The target is a bacterial DUF3471 domain-containing protein, possibly just one domain of it.

Target sequence: LPTYAGTYDSAYWGPATISATESGLILTIGPARREYPLRHWEGDTFAFDPSGENAPPGSVSSARFADGTLTIDYFDENGLGTFTRGN

Starting nanobody binder, numbered sequentially along the chain: QVQLVETGGGLVQAGGSLRLSCVASGGSISNYIVGWFRQAPGKERDFVAGINYDGTNAYYQDSVKGRFTISRDNAKNTVYLQMNSLKPEDTAVYYCKADRFPFNRGYRPYSVWGRGTLVTVSS

Here is the predicted structure of the unmutated complex.
């Protein structure tokens, strides 16, 4: 879990921060810096419920970690959803 | 939600310049990240340039860096793409896209596309 923690940057979307807590990983993203608990899915892939203003109930998105990157499905529609660890 | 209209496309000779405008209506563009994308015939829509909310950061695809400049004027609700030193491979339909995070709960971006403007660069 601490291995994934850090700030991942997208020049387009801005920073995404992964925090390791006693309860697991937390994703912080957006200008309001909202927090989203991650559920482990498989391997280096986590899932989270993006529900709210622009997501139907029951929607699920993935957060995939690989080689210092984090890819988030809802941000990857145009190939811009991979964030790179820089901090 | 905002609606976007691109203008400024046309036919231009290689080496020439064009300025595209993305004009927003129905809401303020100031809460949006804005990107320019382009689609050549038979290809996927590719990222060209992006700009953050207040214009303090711009990001460019390598193939256009140094030739294209994205800018915004939030008071005019408009985002621009200045295209210099145009090449035939820049020929495409150019689209603007506006992305914002939800104001309330949630994190999935709201996205809006313009209808596109054709740029043809002749040799």
């Amino acid at each position: 879990l601490p291995t994934y923690a850090g700030t991942y940057d997208s020049a387009y979307w801005g920073p995404a921060t992964i925090s390791a807590t006693e309860s697991g990983l937390i994703l912080t993203i957006g200008p309001a810096r909202r927090e989203y608990p991650l559920r482990h899915w498989e391997g280096d892939t986590f899932a989270f419920d993006p529900s709210g203003e622009n997501a139907p109930p029951g929607s699920v998105s993935s957060a995939r970690f690989a080689d210092g990157t984090l890819t988030i499905d809802y941000f990857d529609e145009n190939g811009l959803g991979t964030f790179t660890r820089g901090n | 939600q905002v609606q976007l209209v691109e203008t400024g496309g046309g036919l231009v000779q290689a080496g020439g310049s064009l300025r595209l405008s993305c004009v927003a209506s129905g809401g303020s563009i100031s809460n949006y990240i804005v990107g320019w994308f382009r689609q050549a015939p038979g290809k996927e829509r590719d990222f060209v340039a992006g700009i953050n909310y207040d214009g303090t950061n711009a990001y460019y695809q390598d193939s256009v860096k140094g030739r294209f400049t994205i800018s915004r004027d939030n008071a005019k609700n408009t985002v621009y793409l200045q295209m210099n030193s145009l090449k035939p491979e820049d020929t495409a339909v150019y689209y603007c896209k506006a992305d914002r995070f939800p104001f309330n709960r949630g994190y999935r971006p709201y996205s809006v596309w313009g209808r596109g403007t054709l740029v043809t660069v002749s040799s």

All structures and binding outcomes here are computational predictions, and none comes from an assay.

## Mutant 1: position 101

With phenylalanine 101 to proline, in the binder's CDR3 loop, predicted binding deteriorates relative to the starting design. Phe101 rests against target Trp13, Ile29, Gly30, Pro31 and Phe75, whereas the mutant cannot be placed reliably. Proline is probably too small to cover this nonpolar patch, and it also constrains the backbone.

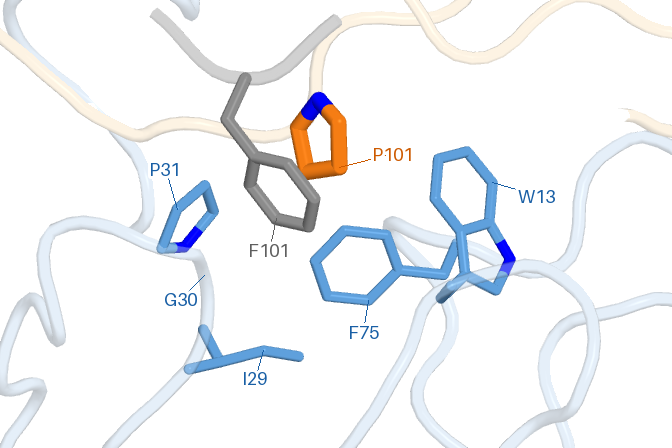
Phenylalanine 101 to proline near target Trp13, Ile29 and Phe75, with the old side chain gray, the new one orange and target residues blue. Throughout, dashed lines are the polar contacts of just the one model drawn; the text follows the consensus of the predictions, so the two can differ.

## Mutant 2: positions 108 and 111

Arginine 108 to leucine with serine 111 to tyrosine, both in CDR3, probably leaves the binder holding the target less tightly. Arg108 lies against target Asn54 and Tyr74 and hydrogen-bonds to Asn54 through its backbone; leucine only grazes Asn54. Tyr111, like the serine, hardly reaches target Glu77. The binder shifts, losing backbone bonds to target Arg34 and Glu53.

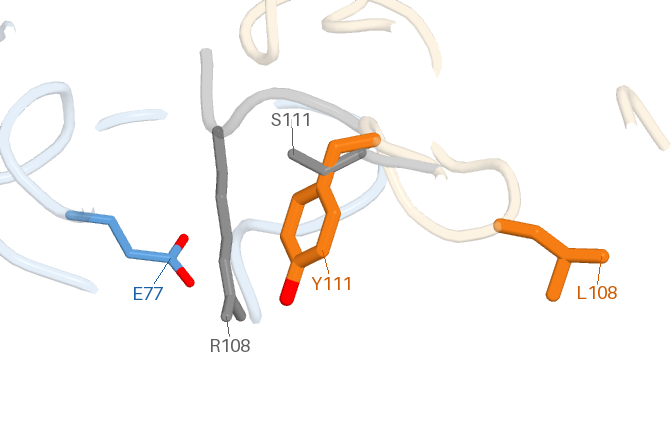
Arginine 108 to leucine and serine 111 to tyrosine with target Glu77, the old binder overlaid on the new pose.

## Mutant 3: position 52

The asparagine 52 to arginine form is predicted to grip the target more tightly. In CDR2, Asn52 has no lasting contact, while arginine hydrogen-bonds to the backbone of target Ser10 and Ala11. Its length and donor-rich tip plausibly bridge a gap that asparagine cannot. This mutant becomes the running best.

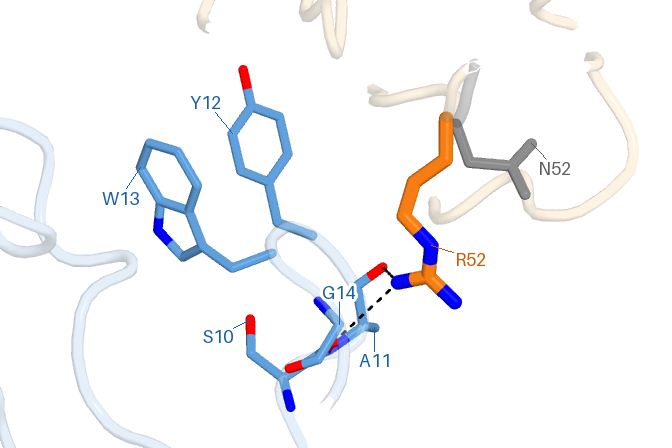
Asparagine 52 to arginine beside target Ser10 through Gly14.

## Mutant 4: positions 33 and 101

For isoleucine 33 to tyrosine with phenylalanine 101 to tyrosine, predicted binding deteriorates sharply. Ile33, in CDR1, normally meets target Tyr12 and Trp13, and Phe101 shares Trp13. No dependable pose emerges for the mutant. Added bulk or a buried hydroxyl may be responsible, at either position.

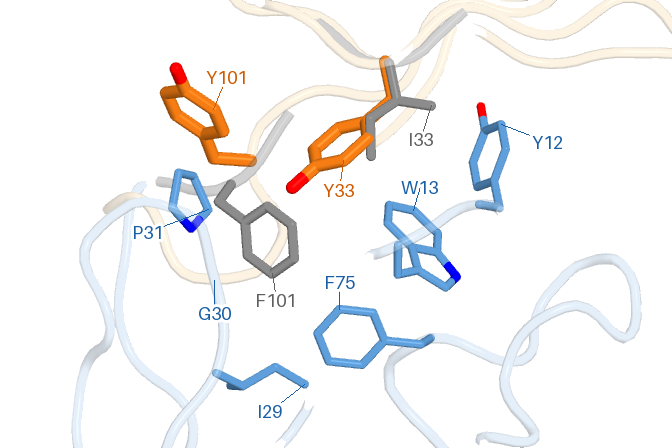
Tyrosines replacing Ile33 and Phe101 near target Tyr12, Trp13 and Phe75.

## Mutant 5: positions 100 and 106

Arginine 100 to tyrosine with glycine 106 to leucine likely weakens binding. These CDR3 edits remove Arg100's salt bridge to target Glu53 and Gly106's backbone bond to target Tyr36, and neither replacement finds a stable partner. Tyrosine lacks the charge, and leucine may disfavor a bend that glycine allows.

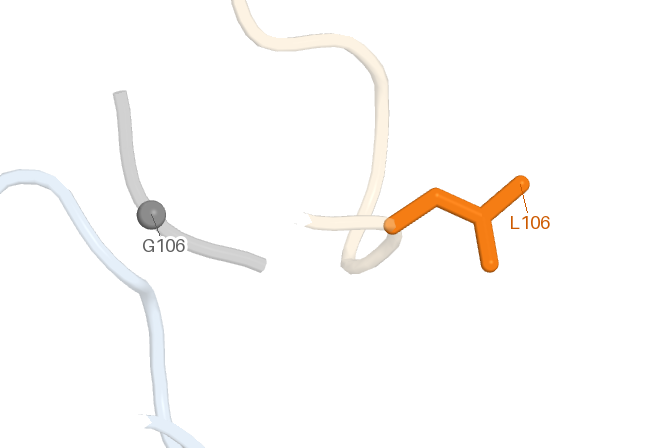
Glycine 106 to leucine, the old binder overlaid on the new pose, with no target residue near enough to draw.

## Mutant 6: positions 52 and 110

The form with arginine 52 to leucine and tyrosine 110 to serine is expected to grip far less tightly, and its placement is uncertain. Leucine cannot reproduce Arg52's bonds to target Ser10 and Ala11. Tyr110, in CDR3, only brushes target Asn54 at this stage, which makes position 52 the likelier cause, though neither edit is isolated.

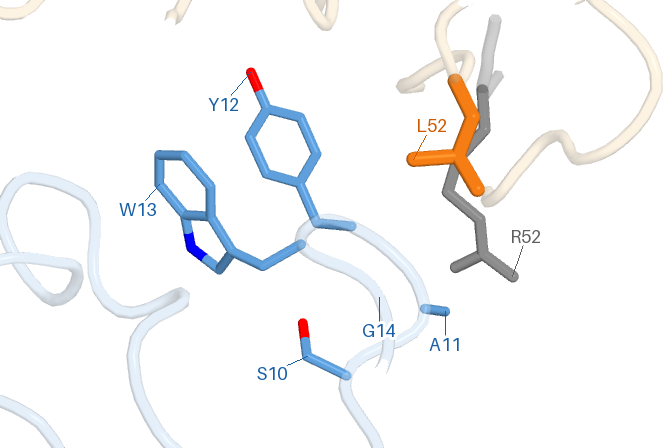
Arginine 52 to leucine beside target Ser10 through Gly14.

## Mutant 7: positions 103 and 107

With phenylalanine 103 to isoleucine and tyrosine 107 to glycine, modelled binding improves. Both CDR3 edits become part of the running best, although the contacts do not readily explain the gain. Position 103 loses its backbone bonds to target Arg34 and Glu53. Position 107 keeps its backbone bond to target Tyr36 but gives up ring contacts with Tyr36, Phe48, Pro50 and Phe75.

Target Glu53 also changes partners, from binder Arg100 and Arg105 to Gly106 and Tyr110. Smaller side chains may let the loop settle more comfortably.

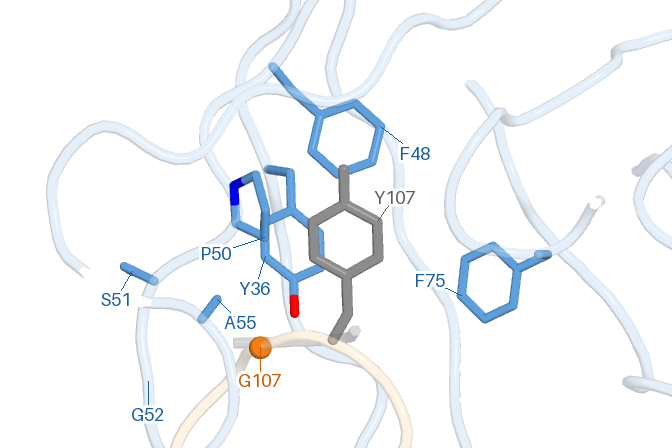
Tyrosine 107 to glycine near target Tyr36, Phe48, Pro50 and Phe75.

## Mutant 8: positions 33 and 108

Isoleucine 33 to valine with arginine 108 to lysine probably loosens binding. Valine, a carbon shorter, keeps target Tyr12 but loses Trp13. Lysine retains the backbone bond to target Asn54 and the contact with Tyr74, but no longer nestles against Asn54. Both edits preserve chemical character while trimming contact.

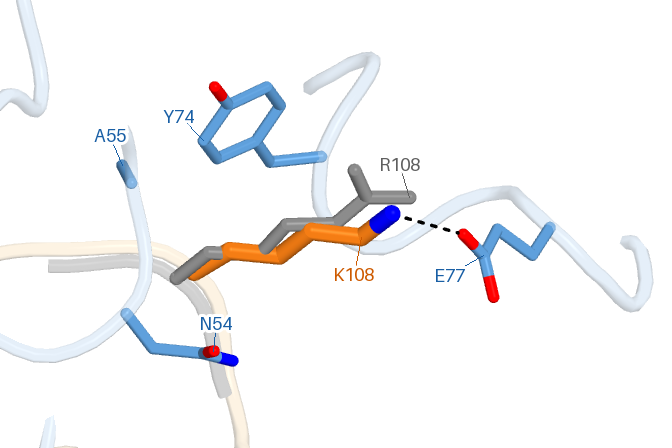
Arginine 108 to lysine near target Asn54, Tyr74 and Glu77.

## Mutant 9: positions 99 and 105

The form with aspartate 99 to methionine and arginine 105 to tryptophan, both in CDR3, has a much weaker predicted grip and no trustworthy pose. Asp99 hydrogen-bonds to target Tyr12 and touches Trp13, and methionine is a poor substitute as an acceptor. Arg105 lies against target Gly52, where a broad indole ring might not fit. Either could explain the loss.

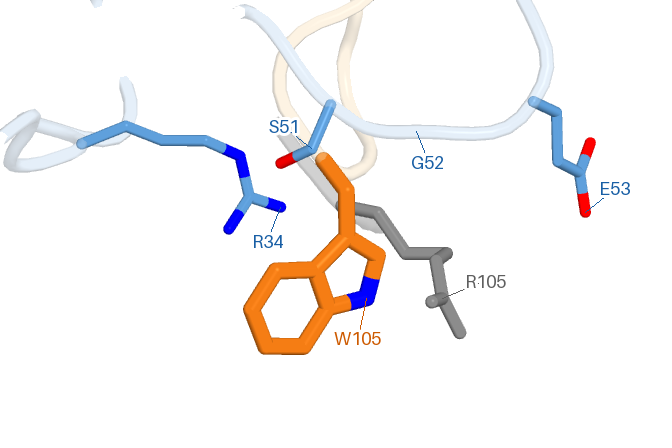
Arginine 105 to tryptophan near target Arg34, Gly52 and Glu53.

## Mutant 10: positions 104 and 110

For asparagine 104 to threonine with tyrosine 110 to tryptophan, predicted binding stays about the same. Thr104, in CDR3, keeps the backbone bonds to target Arg34 and Glu53 and adds a hydrogen bond to Glu53. Tryptophan, like tyrosine, bonds to Glu53 and covers Glu53 and Asn54. Binder Arg100 regains its salt bridge, yet the extra contacts bring no clear benefit, and the running best stands.

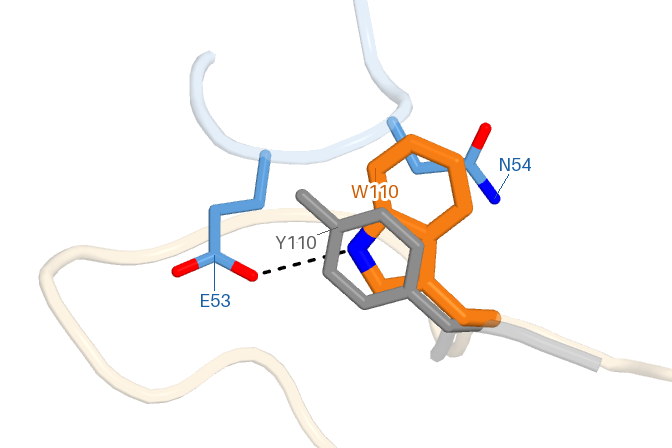
Tyrosine 110 to tryptophan against target Glu53 and Asn54.

## Mutant 11: positions 105 and 110

Arginine 105 to proline with tyrosine 110 to tryptophan probably tightens binding. Position 105 moves from target Gly52 to Arg34, while Trp110 preserves the contacts with Glu53 and Asn54. Binder Arg100 again pairs with Glu53, and Gly106 and Gly107 make backbone bonds to target Tyr36 and Pro50, respectively.

Proline may steady the loop, and it removes a positive charge near Arg34. Mutant 10 hints that tryptophan alone is insufficient, but neither edit is tested singly. Both enter the running best.

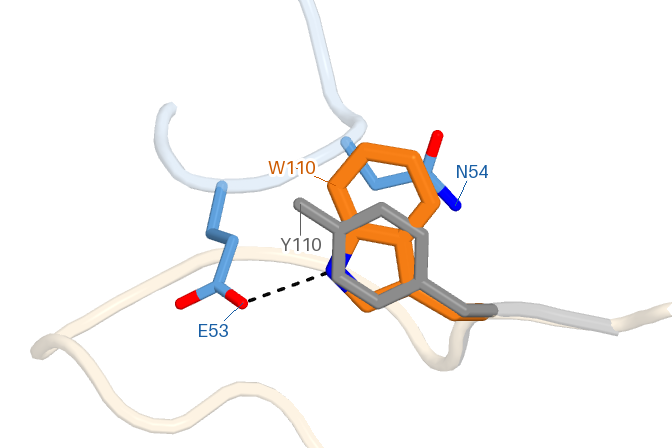
Tyrosine 110 to tryptophan beside target Glu53 and Asn54.

## Mutant 12: positions 33 and 108

On this background, the form with isoleucine 33 to valine and arginine 108 to lysine is predicted to grip less tightly. Valine here reaches both target Tyr12 and Trp13. Lysine gains a salt bridge to target Glu77, but loses Ala55 and moves its backbone bond from Glu53 to Asn54. Binder Gly106 and Gly107 also release target Tyr36, which may outweigh the new charge pairing.

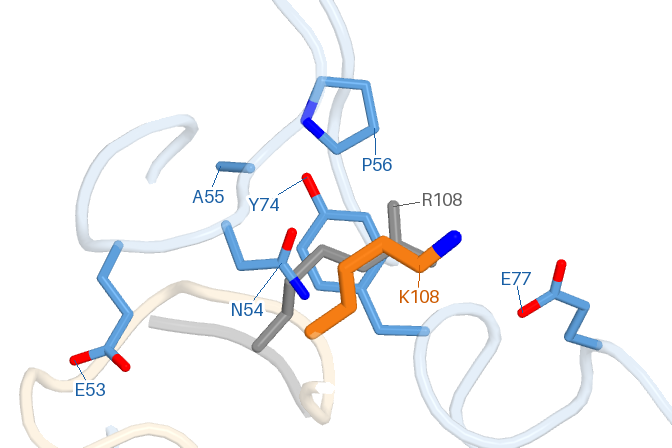
Arginine 108 to lysine among target Glu53, Asn54, Tyr74 and Glu77.

## Mutant 13: positions 101 and 102

With phenylalanine 101 to proline and proline 102 to glutamate, computed binding deteriorates greatly. Pro101 retains target Gly30 and Pro31 but loses Trp13, Ile29 and Phe75. Pro102 had leaned on target Glu53; glutamate, which could repel it, makes only glancing contacts elsewhere. The pose shifts and Arg100's salt bridge breaks.

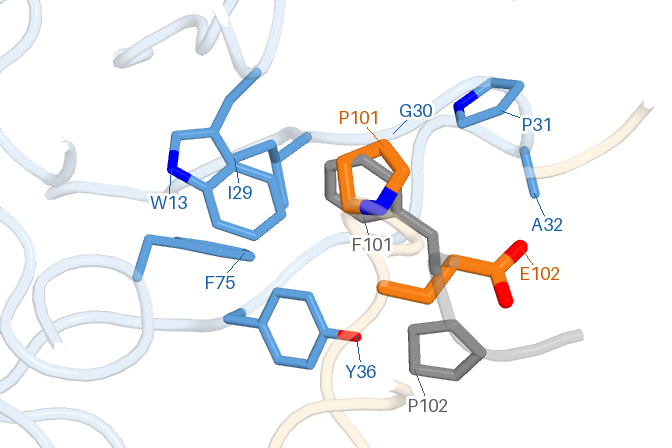
Phenylalanine 101 to proline and proline 102 to glutamate near target Trp13, Pro31 and Phe75.

## Mutant 14: position 109

Proline 109 to leucine, in CDR3, probably leaves the binder holding far less tightly. Leucine still touches target Trp13 and Phe75 and adds Tyr74, but the backbone bond switches from target Asn54 to Tyr74. Binder Arg100 and Pro102 lose Glu53, and Ile103 loses its bond to Arg34. These wider losses suggest that proline shapes the loop as well as supplying nonpolar surface.

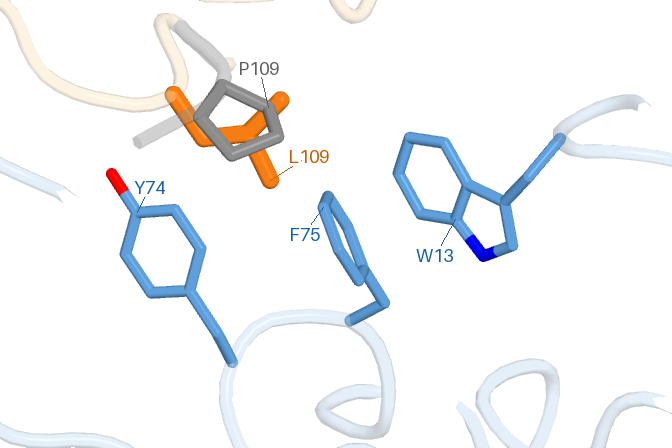
Proline 109 to leucine against target Trp13, Tyr74 and Phe75.

## Mutant 15: positions 100 and 103

The form with arginine 100 to glycine and isoleucine 103 to phenylalanine is expected to grip much less tightly. Glycine forfeits the salt bridge to target Glu53. In the running best, Ile103 makes backbone bonds to target Arg34 and Glu53; phenylalanine instead lies against Arg34 and Tyr36. Binder Asn104 also releases Glu53, so the new ring contacts seem poor compensation for this polar network.

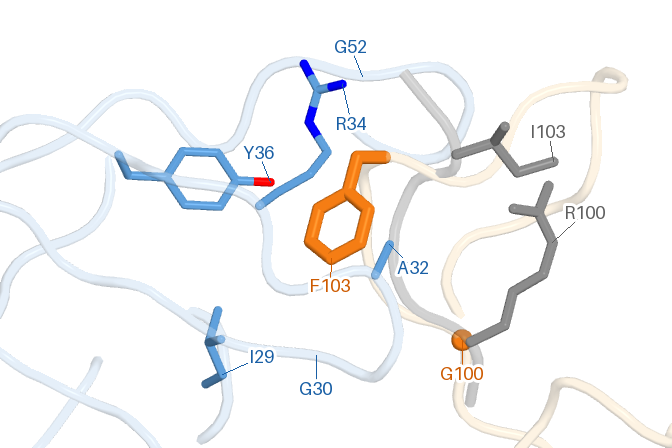
Arginine 100 to glycine and isoleucine 103 to phenylalanine with target Arg34 and Tyr36, the old binder overlaid on the new pose.

## Mutant 16: positions 101 and 106

For phenylalanine 101 to proline with glycine 106 to serine, predicted binding falls steeply. Of the target patch under Phe101, proline keeps only Pro31. Serine loses the backbone bond to target Tyr36 and merely skims Glu53. Since Pro101 is already unfavorable alone in mutant 1, serine's share is unclear.

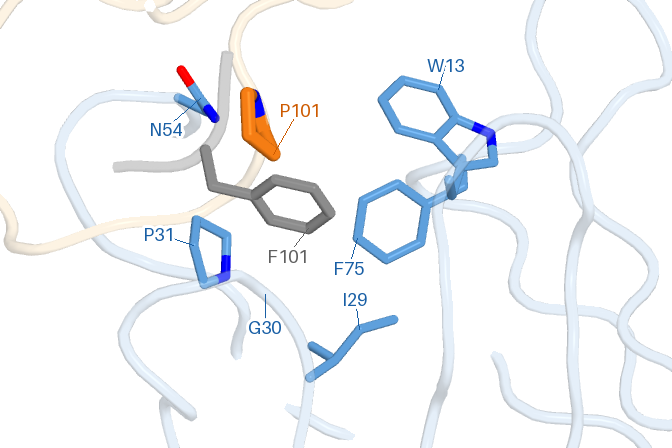
Phenylalanine 101 to proline near target Trp13, Pro31 and Phe75.

## Mutant 17: positions 34 and 53

Valine 34 to alanine with tyrosine 53 to isoleucine likely weakens binding. In CDR1, position 34 scarcely meets target Tyr12 with either side chain. In CDR2, Tyr53 rests on target Pro31, which isoleucine hardly reaches. Aromatic rings pair well with proline, so this loss may matter, although alanine could also loosen the binder's own core.

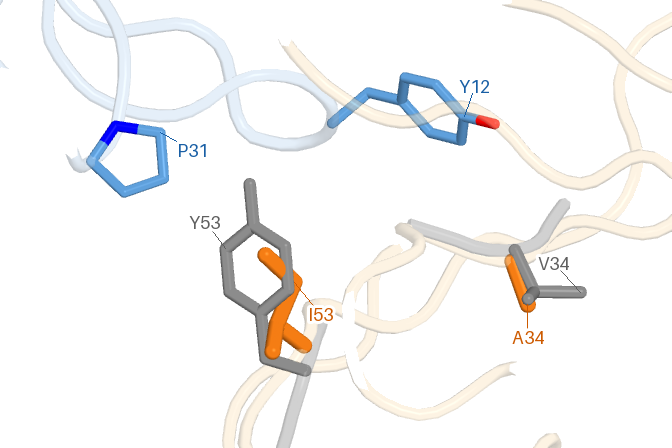
Valine 34 to alanine and tyrosine 53 to isoleucine with target Tyr12 and Pro31.

## Mutant 18: position 33

The isoleucine 33 to valine form has a weaker predicted grip. Valine keeps target Tyr12 and loses Trp13. This edit alone could therefore account for mutants 8 and 12, leaving lysine's effect unresolved. Because the Trp13 contact survives in mutant 12, the likely issue is how snugly position 33 fits, beyond simply touching.

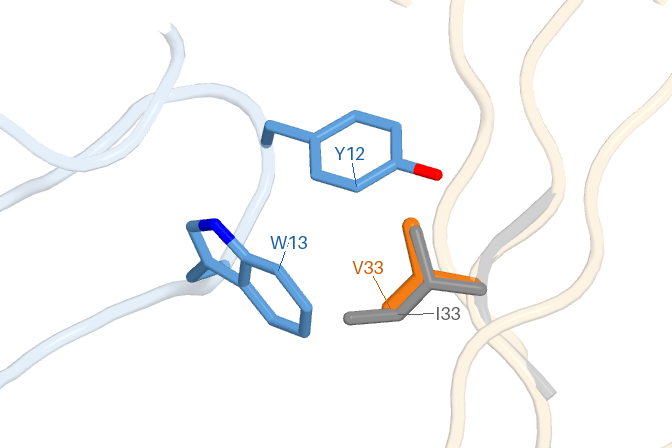
Isoleucine 33 to valine beside target Tyr12 and Trp13.

## What the target favors

The best design overall is mutant 11, carrying Arg52, Ile103, Pro105, Gly107 and Trp110. Its interface is modelled with confidence, and its predicted binding is far better than the starting design's.

Final sequence: QVQLVETGGGLVQAGGSLRLSCVASGGSISNYIVGWFRQAPGKERDFVAGIRYDGTNAYYQDSVKGRFTISRDNAKNTVYLQMNSLKPEDTAVYYCKADRFPINPGGRPWSVWGRGTLVTVSS

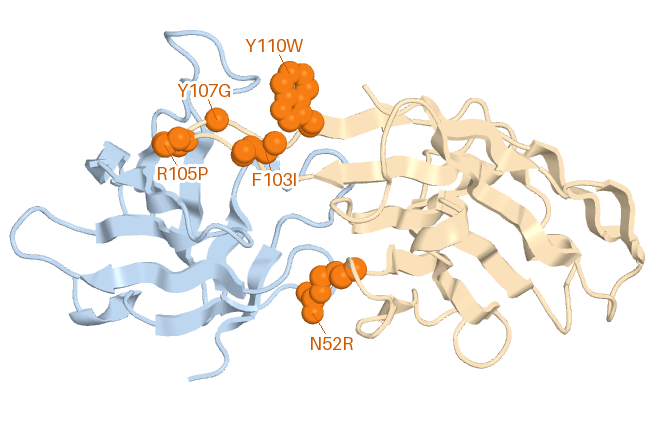
The final complex, with the target pale blue, the binder pale orange and side chains differing from the start as orange spheres.

The predictions favor well-fitted nonpolar side chains around target Trp13: isoleucine at binder position 33, phenylalanine at 101 and proline at 109. They also favor a long hydrogen-bond donor, arginine, at 52 for the backbone of target Ser10 and Ala11. Binder Asp99 and Tyr53 are worth retaining for target Tyr12 and Pro31, though both are changed only in paired edits. Binder Phe37, Phe47, Lys97 and Trp113 support the interface around target Asn78 and Leu80 but go untested.

Target Glu53 and Asn54 gather much of CDR3, with a positive charge at 100, arginine at 108 and an aromatic donor at 110. Between these, the predictions favor Ile103 and a compact Pro105, Gly106, Gly107 stretch, whose glycine backbones reach target Tyr36 and Pro50.

They argue against shortening Ile33, putting proline at 101 or putting leucine at 109, and, less directly, against stripping Arg100's charge or enlarging Gly106. New side-chain contacts generally fail to compensate when the loop loses its backbone bonds to the target.